# Side-chain chemistry of a nanobody against sigma-70 region 2

A surface that mixes carboxylates with hydrophobic side chains sets a binder two tasks: covering the greasy groups, and compensating any charges it cuts off from water. Sigma-70 region 2 from Peptostreptococcus presented such a site, with aspartates and glutamates among the aromatic rings of its helices. The binder was a nanobody (VHH) of 123 residues. All structures and binding outcomes here were computed, and none was measured.

Target sequence: MNFEDIFDKYFDKVYKFINMKTLNHMDAEDIALLVFEKVHANLDTYSSSKSSFETWLFSIVRNEIASFYRKKQIQTVSMDATGPLVDTDQSPEKIVEMTDINSDLKLALAKLSDKERTIIAYKYGADMKNTDIGDLLGISSANVGVVLFRALKKLKKELQKDNL

Starting nanobody: EVKLVESGGGLVQPGGSLRLSCAASGGLFGFLPYGWYRQTPGKQRDLVADIDRGDSTNYGDSVKGRFTISRDNTKNTVYLQMNSLKPEDTAVYYCARARPRSSLISESDDNYWGQGTQVTVSS

Modelled complex:
Amino acid sequence: MNFEDIFDKYFDKVYKFINMKTLNHMDAEDIALLVFEKVHANLDTYSSSKSSFETWLFSIVRNEIASFYRKKQIQTVSMDATGPLVDTDQSPEKIVEMTDINSDLKLALAKLSDKERTIIAYKYGADMKNTDIGDLLGISSANVGVVLFRALKKLKKELQKDNL
Amino acid sequence: EVKLVESGGGLVQPGGSLRLSCAASGGLFGFLPYGWYRQTPGKQRDLVADIDRGDSTNYGDSVKGRFTISRDNTKNTVYLQMNSLKPEDTAVYYCARARPRSSLISESDDNYWGQGTQVTVSS
């Protein structure tokens, strides 16, 4: 499989995952491009006998997220706080499948724990099966399912909150 | 960070030619769509030309046959060759890069924009 096919197949999934993790669409695009620069440079080192391609790809993704925010923290001497506001009535499953995150979903995702948001991002951003998510995180697919159920229930509650 | 730096603008007579350049930073230049917009005071930005992966091009109706977009992947540079220039081509010209899954025809505030270069067609 050549790099062009990999880029076409995986770029959107990687972007959606990062965007759900970071809640900053501009950073998510930048990180996704850095990921694919690394994929392009290192594709010859991938071994299907050691891991699935998605496992290998998402190890690069995790490393690039960490590296990006480590650099950003070093460059920043102070931080300004800002918060967006948006409402929606769509189901949580449909909302997390969207290409871009609206402000309501962003606020709701920010209320999830890191574990909950990570599993949501793998499931709905990267379109992964529960068994693959479980293998990546070292937990059972049943446990992935339980966390997904709790996370979706929490998202539904948060997306209805501004109507009170 | 994506940076887009335009150059090559200036004053030119009607019927003249001008070539704009847009230097782009970042990797994967050949896999991303780039283009040129122009804006006159008090109006929205109008698409002039775009170039996508595989050098697929699109042009605004008013510039077809006169303008040519191209790129050099070894220099990470997009060009706009403007021939048979008319006074109505006077504008600030902006280089743009779309979001990776978008096309420049569906302009968005989320496009990456250069600072612009002035083109003035006047005797």

Numbering runs sequentially along each chain and follows no antibody scheme. Residues belong to the binder unless marked as the target's.

In the starting model, the CDR1 loop set L28 against target F3, F7, F36 and E37, with F31 nearby. From CDR2, R53 formed a salt bridge to target D8. In CDR3, R97 and R99 paired with target E29, and R101 with target D12. Each mutant was built on the best design so far, called the parent sequence, and compared with it.

## R53N/P100H

After R53N/P100H, the binder was predicted to hold the target more loosely than the parent sequence did. R53 had paired with target D8, and P100 had rested against target F11 and E29. The mutant could not be placed reliably, so its contacts were unknown. Either the lost charge or the larger, more polar histidine may have been responsible. Neither change was kept.

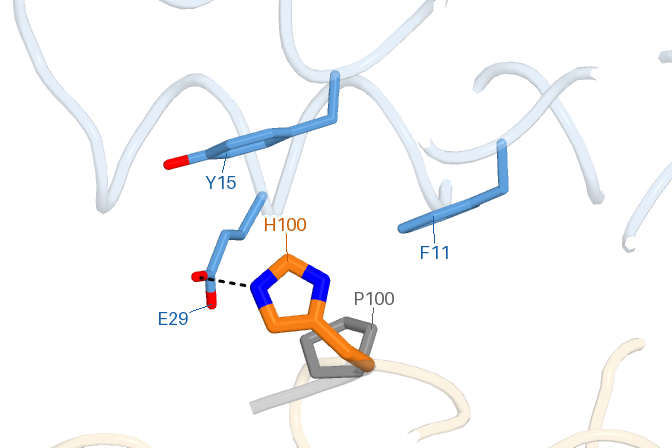
P100H beside target F11, Y15 and E29, with the old side chain gray, the new one orange and target residues blue. Dashes in these pictures mark polar contacts in a single prediction; only those that persist from model to model count as bonds in the text.

## G27N/F31L

Applied to the parent sequence, G27N/F31L favored predicted binding. N27 retained glycine's backbone hydrogen bond to target E37, added another through its amide and lay against target H40. L31 still touched target F3 and E4 and also reached F7, while the shifted pose brought L28 onto target L33. The added polar bond and a better hydrophobic fit were both plausible contributors. Both changes were carried forward.

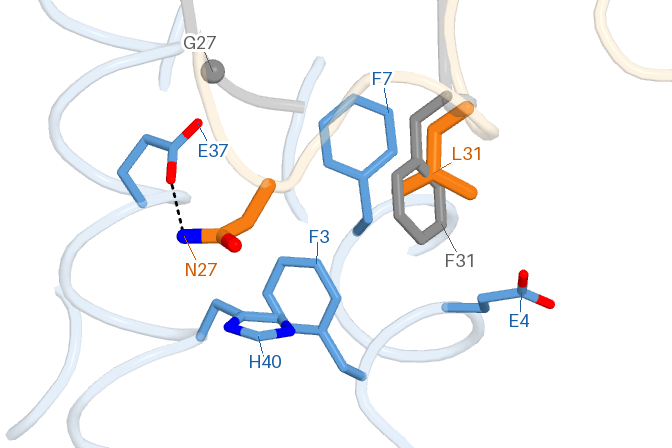
G27N and F31L with target F3, E4, F7, E37 and H40.

## L31W/R53K

The L31W/R53K mutant was predicted to bind less tightly than the parent sequence. K53 preserved the salt bridge to target D8, but W31 touched only target F3, giving up E4 and F7. The binder moved, and despite some new contacts elsewhere, N27 lost its backbone bond to target E37 and its contact with target H40. The bulky indole may have displaced CDR1, although lysine could have contributed. The pair was discarded.

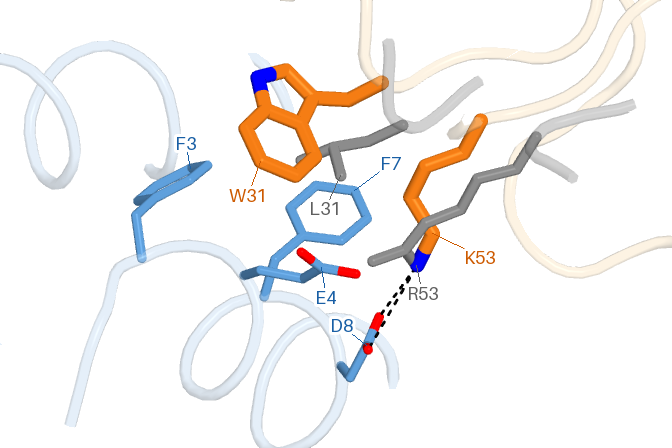
L31W and R53K with target F3, E4, F7 and D8.

## N27G/R101G

Introduced into the parent sequence, N27G/R101G produced a large loss in predicted binding. N27 had engaged target E37 and H40, while R101 had paired with target D12 and leaned on target Y15. No dependable pose emerged. Glycine removed both side chains and probably made both loops more flexible, but the two effects could not be apportioned. The parent sequence stayed.

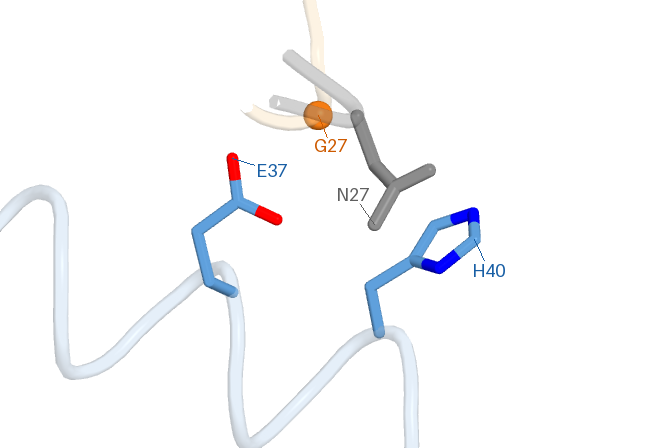
N27G laid onto the earlier design's pose, with target E37 and H40.

## N27Q/R53N

After N27Q/R53N, the modelled hold on the target was far looser than that of the parent sequence, and the binder's position became uncertain. Glutamine carries its amide one methylene farther out, which may have spoiled the fit to target E37 and H40. Asparagine at 53 also lacked the charge that had paired with target D8. Both changes were dropped.

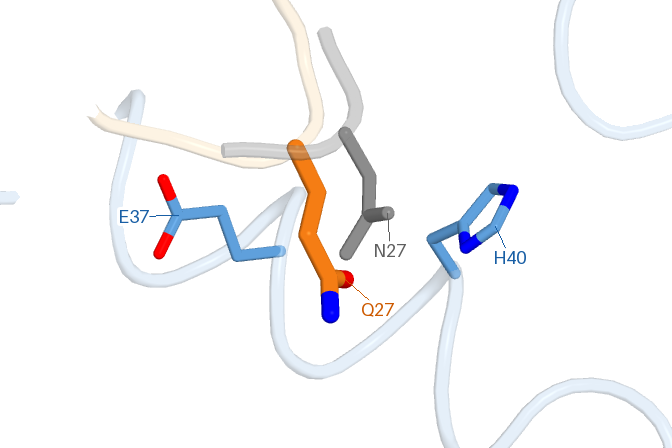
N27Q with target E37 and H40.

## L28K

Applied to the parent sequence, L28K strongly disfavored predicted binding. Leucine had nestled among target F3, L33, F36 and E37, whereas the mutant had no trustworthy pose. This single change isolated the importance of position 28. The likely cost was burying an ammonium group among mostly nonpolar neighbors, which nearby target E37 apparently could not repay. L28 was retained.

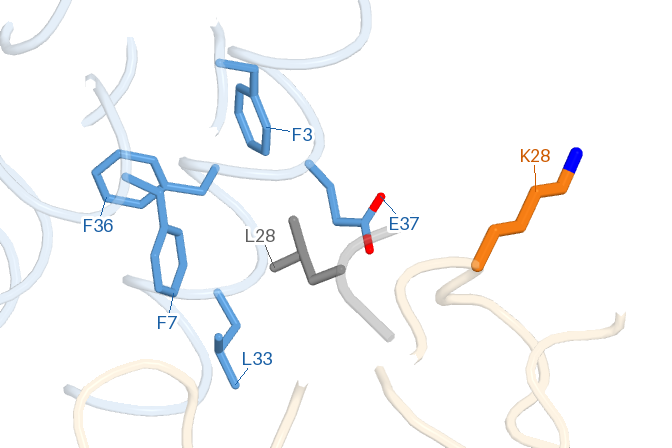
L28K laid onto the earlier design's pose, with target F3, F7, L33, F36 and E37.

## R101Y/D109R

The R101Y/D109R mutant was predicted to bind more tightly than the parent sequence. In a shifted pose, Y101 replaced the salt bridge to target D12 with a hydrogen bond and extended its packing from target Y15 to F11, E29 and T99. It also made a backbone hydrogen bond to target E29. Position 109 had no lasting contact before or after.

A ring tipped with a hydroxyl seemed well suited to these aromatic and acidic neighbors, though D109R could also have helped by making the binder more positive. Both changes were carried forward.

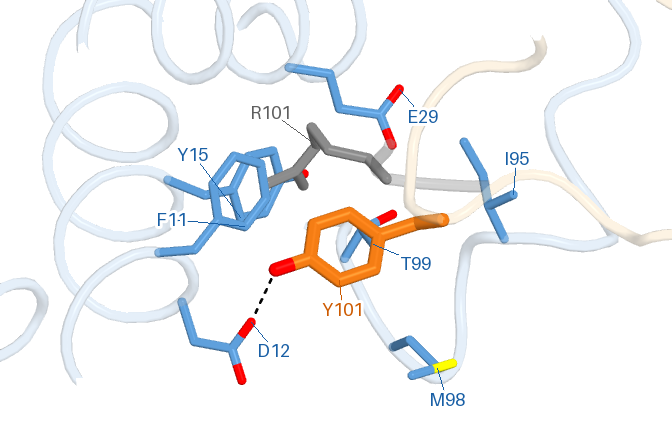
R101Y with target F11, D12, Y15, E29, I95, M98 and T99, the old binder laid onto the new pose.

## G26K/S102L

Introduced into the parent sequence, G26K/S102L produced a large loss in computed binding. G26 had grazed target E37, and S102 target E29. K26 found no stable partner, while L102 settled against target H25. As the pose moved, N27 lost its backbone bond to target E37 and its contact with target H40, and Y101 stopped packing against target E29. These disturbances appeared to outweigh the new contacts, and the pair was discarded.

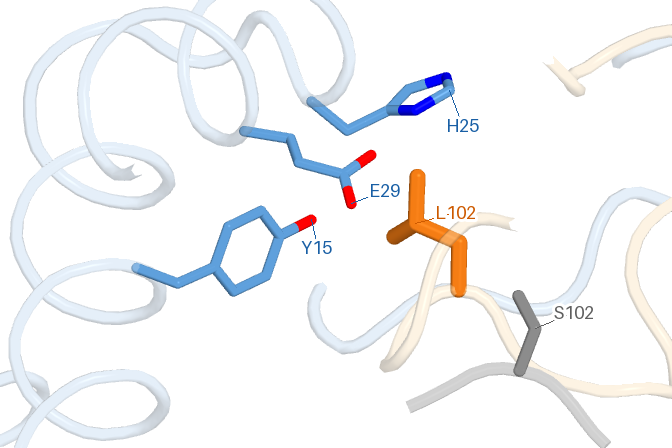
S102L with target Y15, H25 and E29, the old binder laid onto the new pose.

## R99K/S103R/S106G

After R99K/S103R/S106G, the binder was predicted to hold the target about as tightly as the parent sequence did. R99 had lain against target M26 and E29 and formed salt bridges with target E29 and D30. In the shifted pose, K99 kept only the packing against target E29. R103 brushed target V96, and position 106 remained free. The contacts did not explain why losing the bridges carried no net cost. These CDR3 changes were not kept.

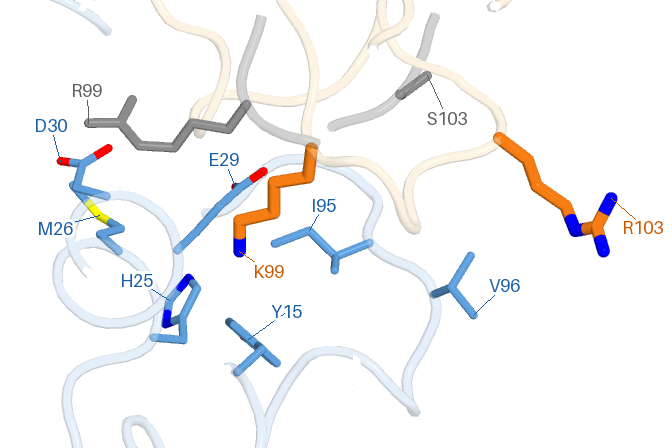
R99K and S103R with target Y15, H25, M26, E29, D30, I95 and V96.

## S106E

Applied to the parent sequence, S106E was binding-neutral in the prediction. The pose moved, but neither serine nor glutamate engaged the target consistently. This part of CDR3 probably left the added charge in water. S106 was retained.

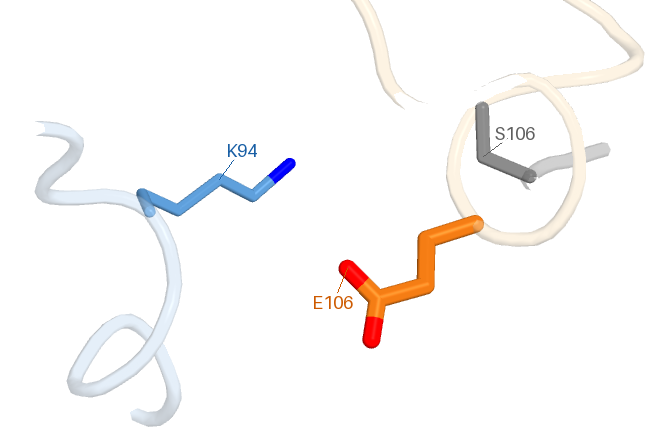
S106E with target K94.

## P100V

The P100V mutant was predicted to bind more tightly than the parent sequence. Proline had touched target F11 and L33, whereas valine touched target F11 and E29 and made a backbone hydrogen bond to the latter. R99 exchanged its bridge to target E29 for a hydrogen bond to the backbone of target M26, and Y101 lost its packing against target E29. Replacing proline frees a backbone NH, which plausibly explained the gain. The change was carried forward.

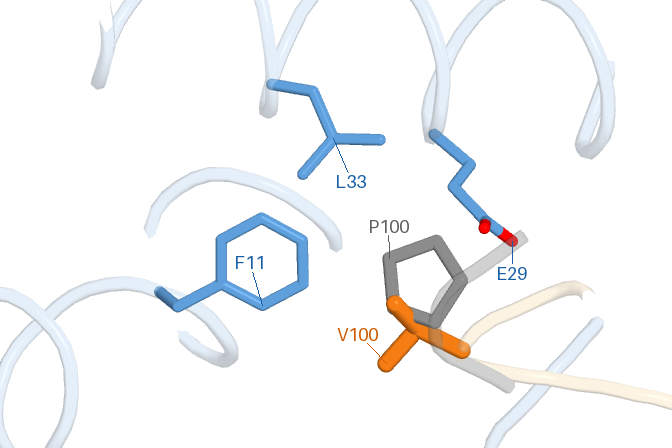
P100V with target F11, E29 and L33.

## L28R/R53N/I105D

Introduced into the parent sequence, L28R/R53N/I105D produced a large loss in predicted binding and left no reliable pose. Arginine put a charge where L28 had met target F3, L33, F36 and E37. Asparagine could not reproduce the bridges that R53 by then made to target E4 and D8. I105 had made no lasting contact, so the other changes were the likelier causes. None was kept.

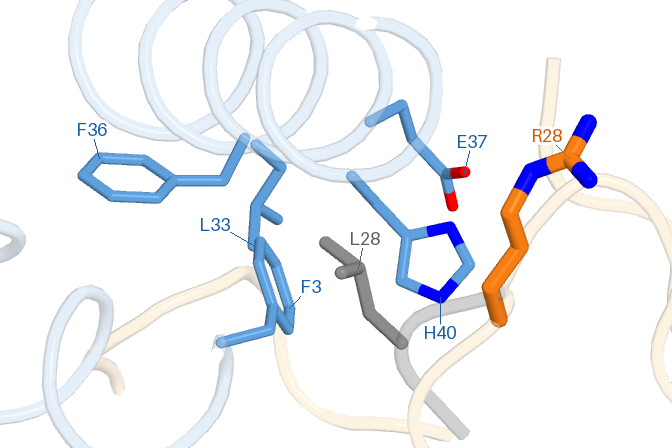
L28R laid onto the earlier design's pose, with target F3, L33, F36, E37 and H40.

## V100A/S103G

After V100A/S103G, the binder was expected to hold the target more loosely than the parent sequence did. The pose shifted, and A100 maintained neither valine's packing against target F11 and E29 nor its backbone bond. Position 103 remained without a partner. A free NH may have needed a larger side chain to seat it, although flexibility from G103 could also have mattered. The parent sequence stayed.

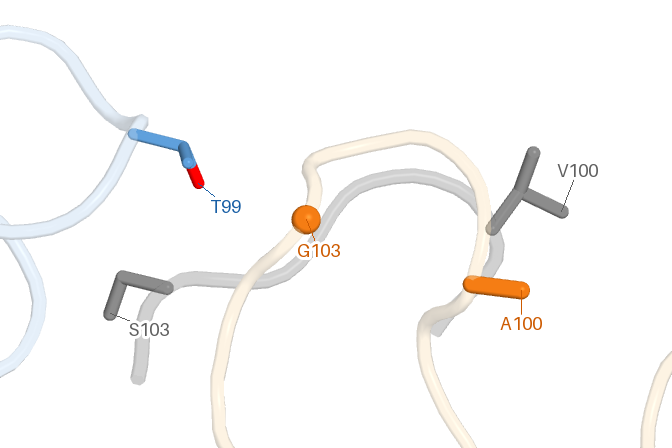
V100A and S103G with target T99, the old binder laid onto the new pose.

## L28V/R53Y/S102N

Applied to the parent sequence, L28V/R53Y/S102N strongly disfavored modelled binding, and the arrangement of the complex became uncertain. Valine may have been too short to span target F3, L33, F36 and E37 as leucine had. Tyrosine removed the charge facing target E4 and D8, while S102 had no stable contact to lose. The cause was not isolated, and the mutant was discarded.

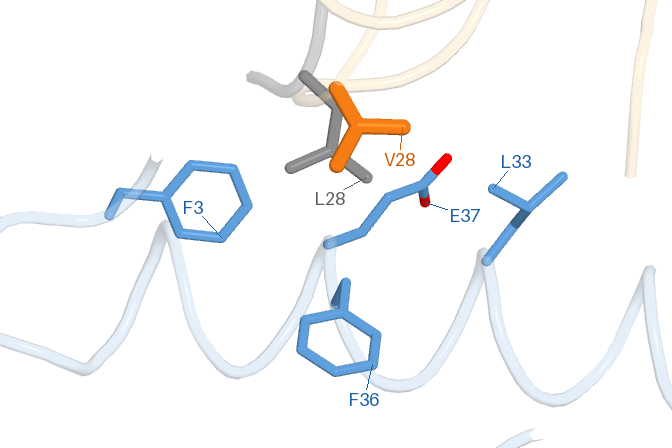
L28V with target F3, L33, F36 and E37.

## P33T/D55G/L104S

The P33T/D55G/L104S mutant was predicted to bind more tightly than the parent sequence. These positions, in CDR1, CDR2 and CDR3 respectively, had no persistent target contact before or after, so contacts did not explain the gain. Altered loop conformations or less negative charge near an acidic site were possibilities only. All three changes were carried forward.

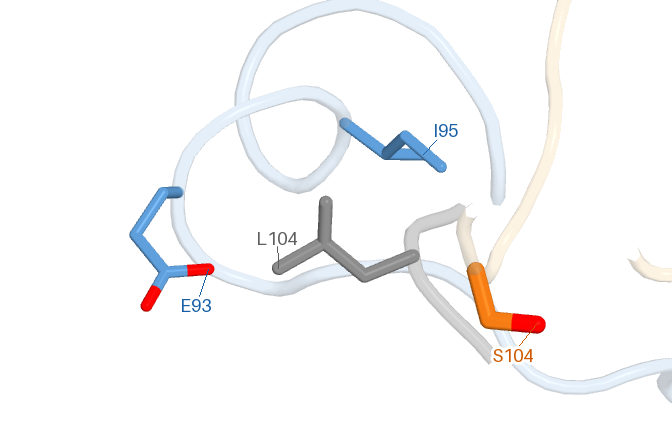
L104S with target E93 and I95.

## G26D/R53H

Introduced into the parent sequence, G26D/R53H produced a large loss in predicted binding. D26 placed a carboxylate close to target E37, and H53 lost the bridges to target E4 and D8. In the altered pose, N27 gave up its hydrogen bonds to target E37, and V100 its packing against target E29. L32 reached target L33 and R97 paired with target E37, but repulsion and lost bonds probably dominated. Neither change was kept.

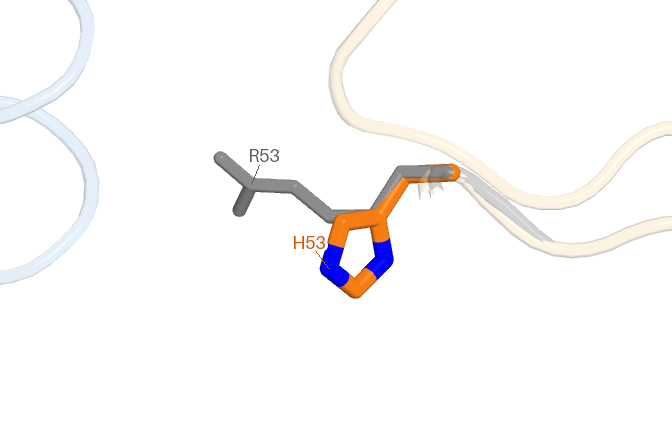
R53H, with the old binder laid onto the new pose and no target residue near enough to draw.

## V100I

After V100I, the binder was predicted to hold the target about as tightly as the parent sequence did. Isoleucine preserved the contact with target F11 and the backbone bond to target E29 but no longer packed against that glutamate. With the shift in pose, S102 gained a backbone hydrogen bond to target T99. The extra carbon seemed to be accommodated without benefit, and V100 stayed.

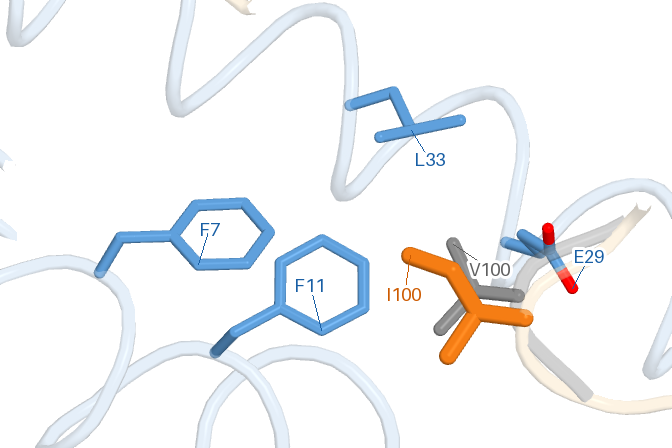
V100I with target F7, F11, E29 and L33.

## The resulting design

The best design carried G27N/F31L/P33T/D55G/P100V/R101Y/L104S/D109R and was predicted to bind far better than the starting nanobody, with a confidently modelled interface.

Final sequence: EVKLVESGGGLVQPGGSLRLSCAASGNLFGLLTYGWYRQTPGKQRDLVADIDRGGSTNYGDSVKGRFTISRDNTKNTVYLQMNSLKPEDTAVYYCARARVYSSSISESRDNYWGQGTQVTVSS

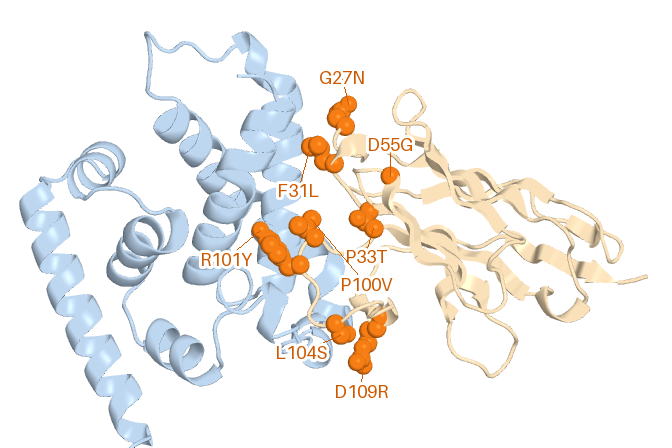
The whole final complex, with the target pale blue, the binder pale orange and side chains that differ from the start as orange spheres.

## What this target asked of a binder

In CDR1, the predictions favored leucines at 28 and 31 against the patch formed by target F3, F7, L33 and F36, with N27 bonding to target E37. In CDR2, they favored R53 facing target E4 and D8. Every mutant that replaced this arginine fared worse, although each also carried other changes.

In CDR3, they favored valine or isoleucine at 100, covering target F11 while the backbone bonded to target E29, and tyrosine at 101 among target F11, D12 and Y15. R99, D110 and Y112 completed the interface around target M26 and D30, though one mutant tolerated lysine at 99.

The clearest thing to avoid was a positive charge at 28. With less certainty, because the changes came in combination, the predictions also argued against charge at 26, glycine or glutamine at 27, valine at 28, tryptophan at 31, alanine or histidine at 100, glycine at 101 and leucine at 102. Overall, they favored medium-sized aliphatic side chains on the target's phenylalanines, with hydrogen-bond donors and arginines meeting the surrounding carboxylates.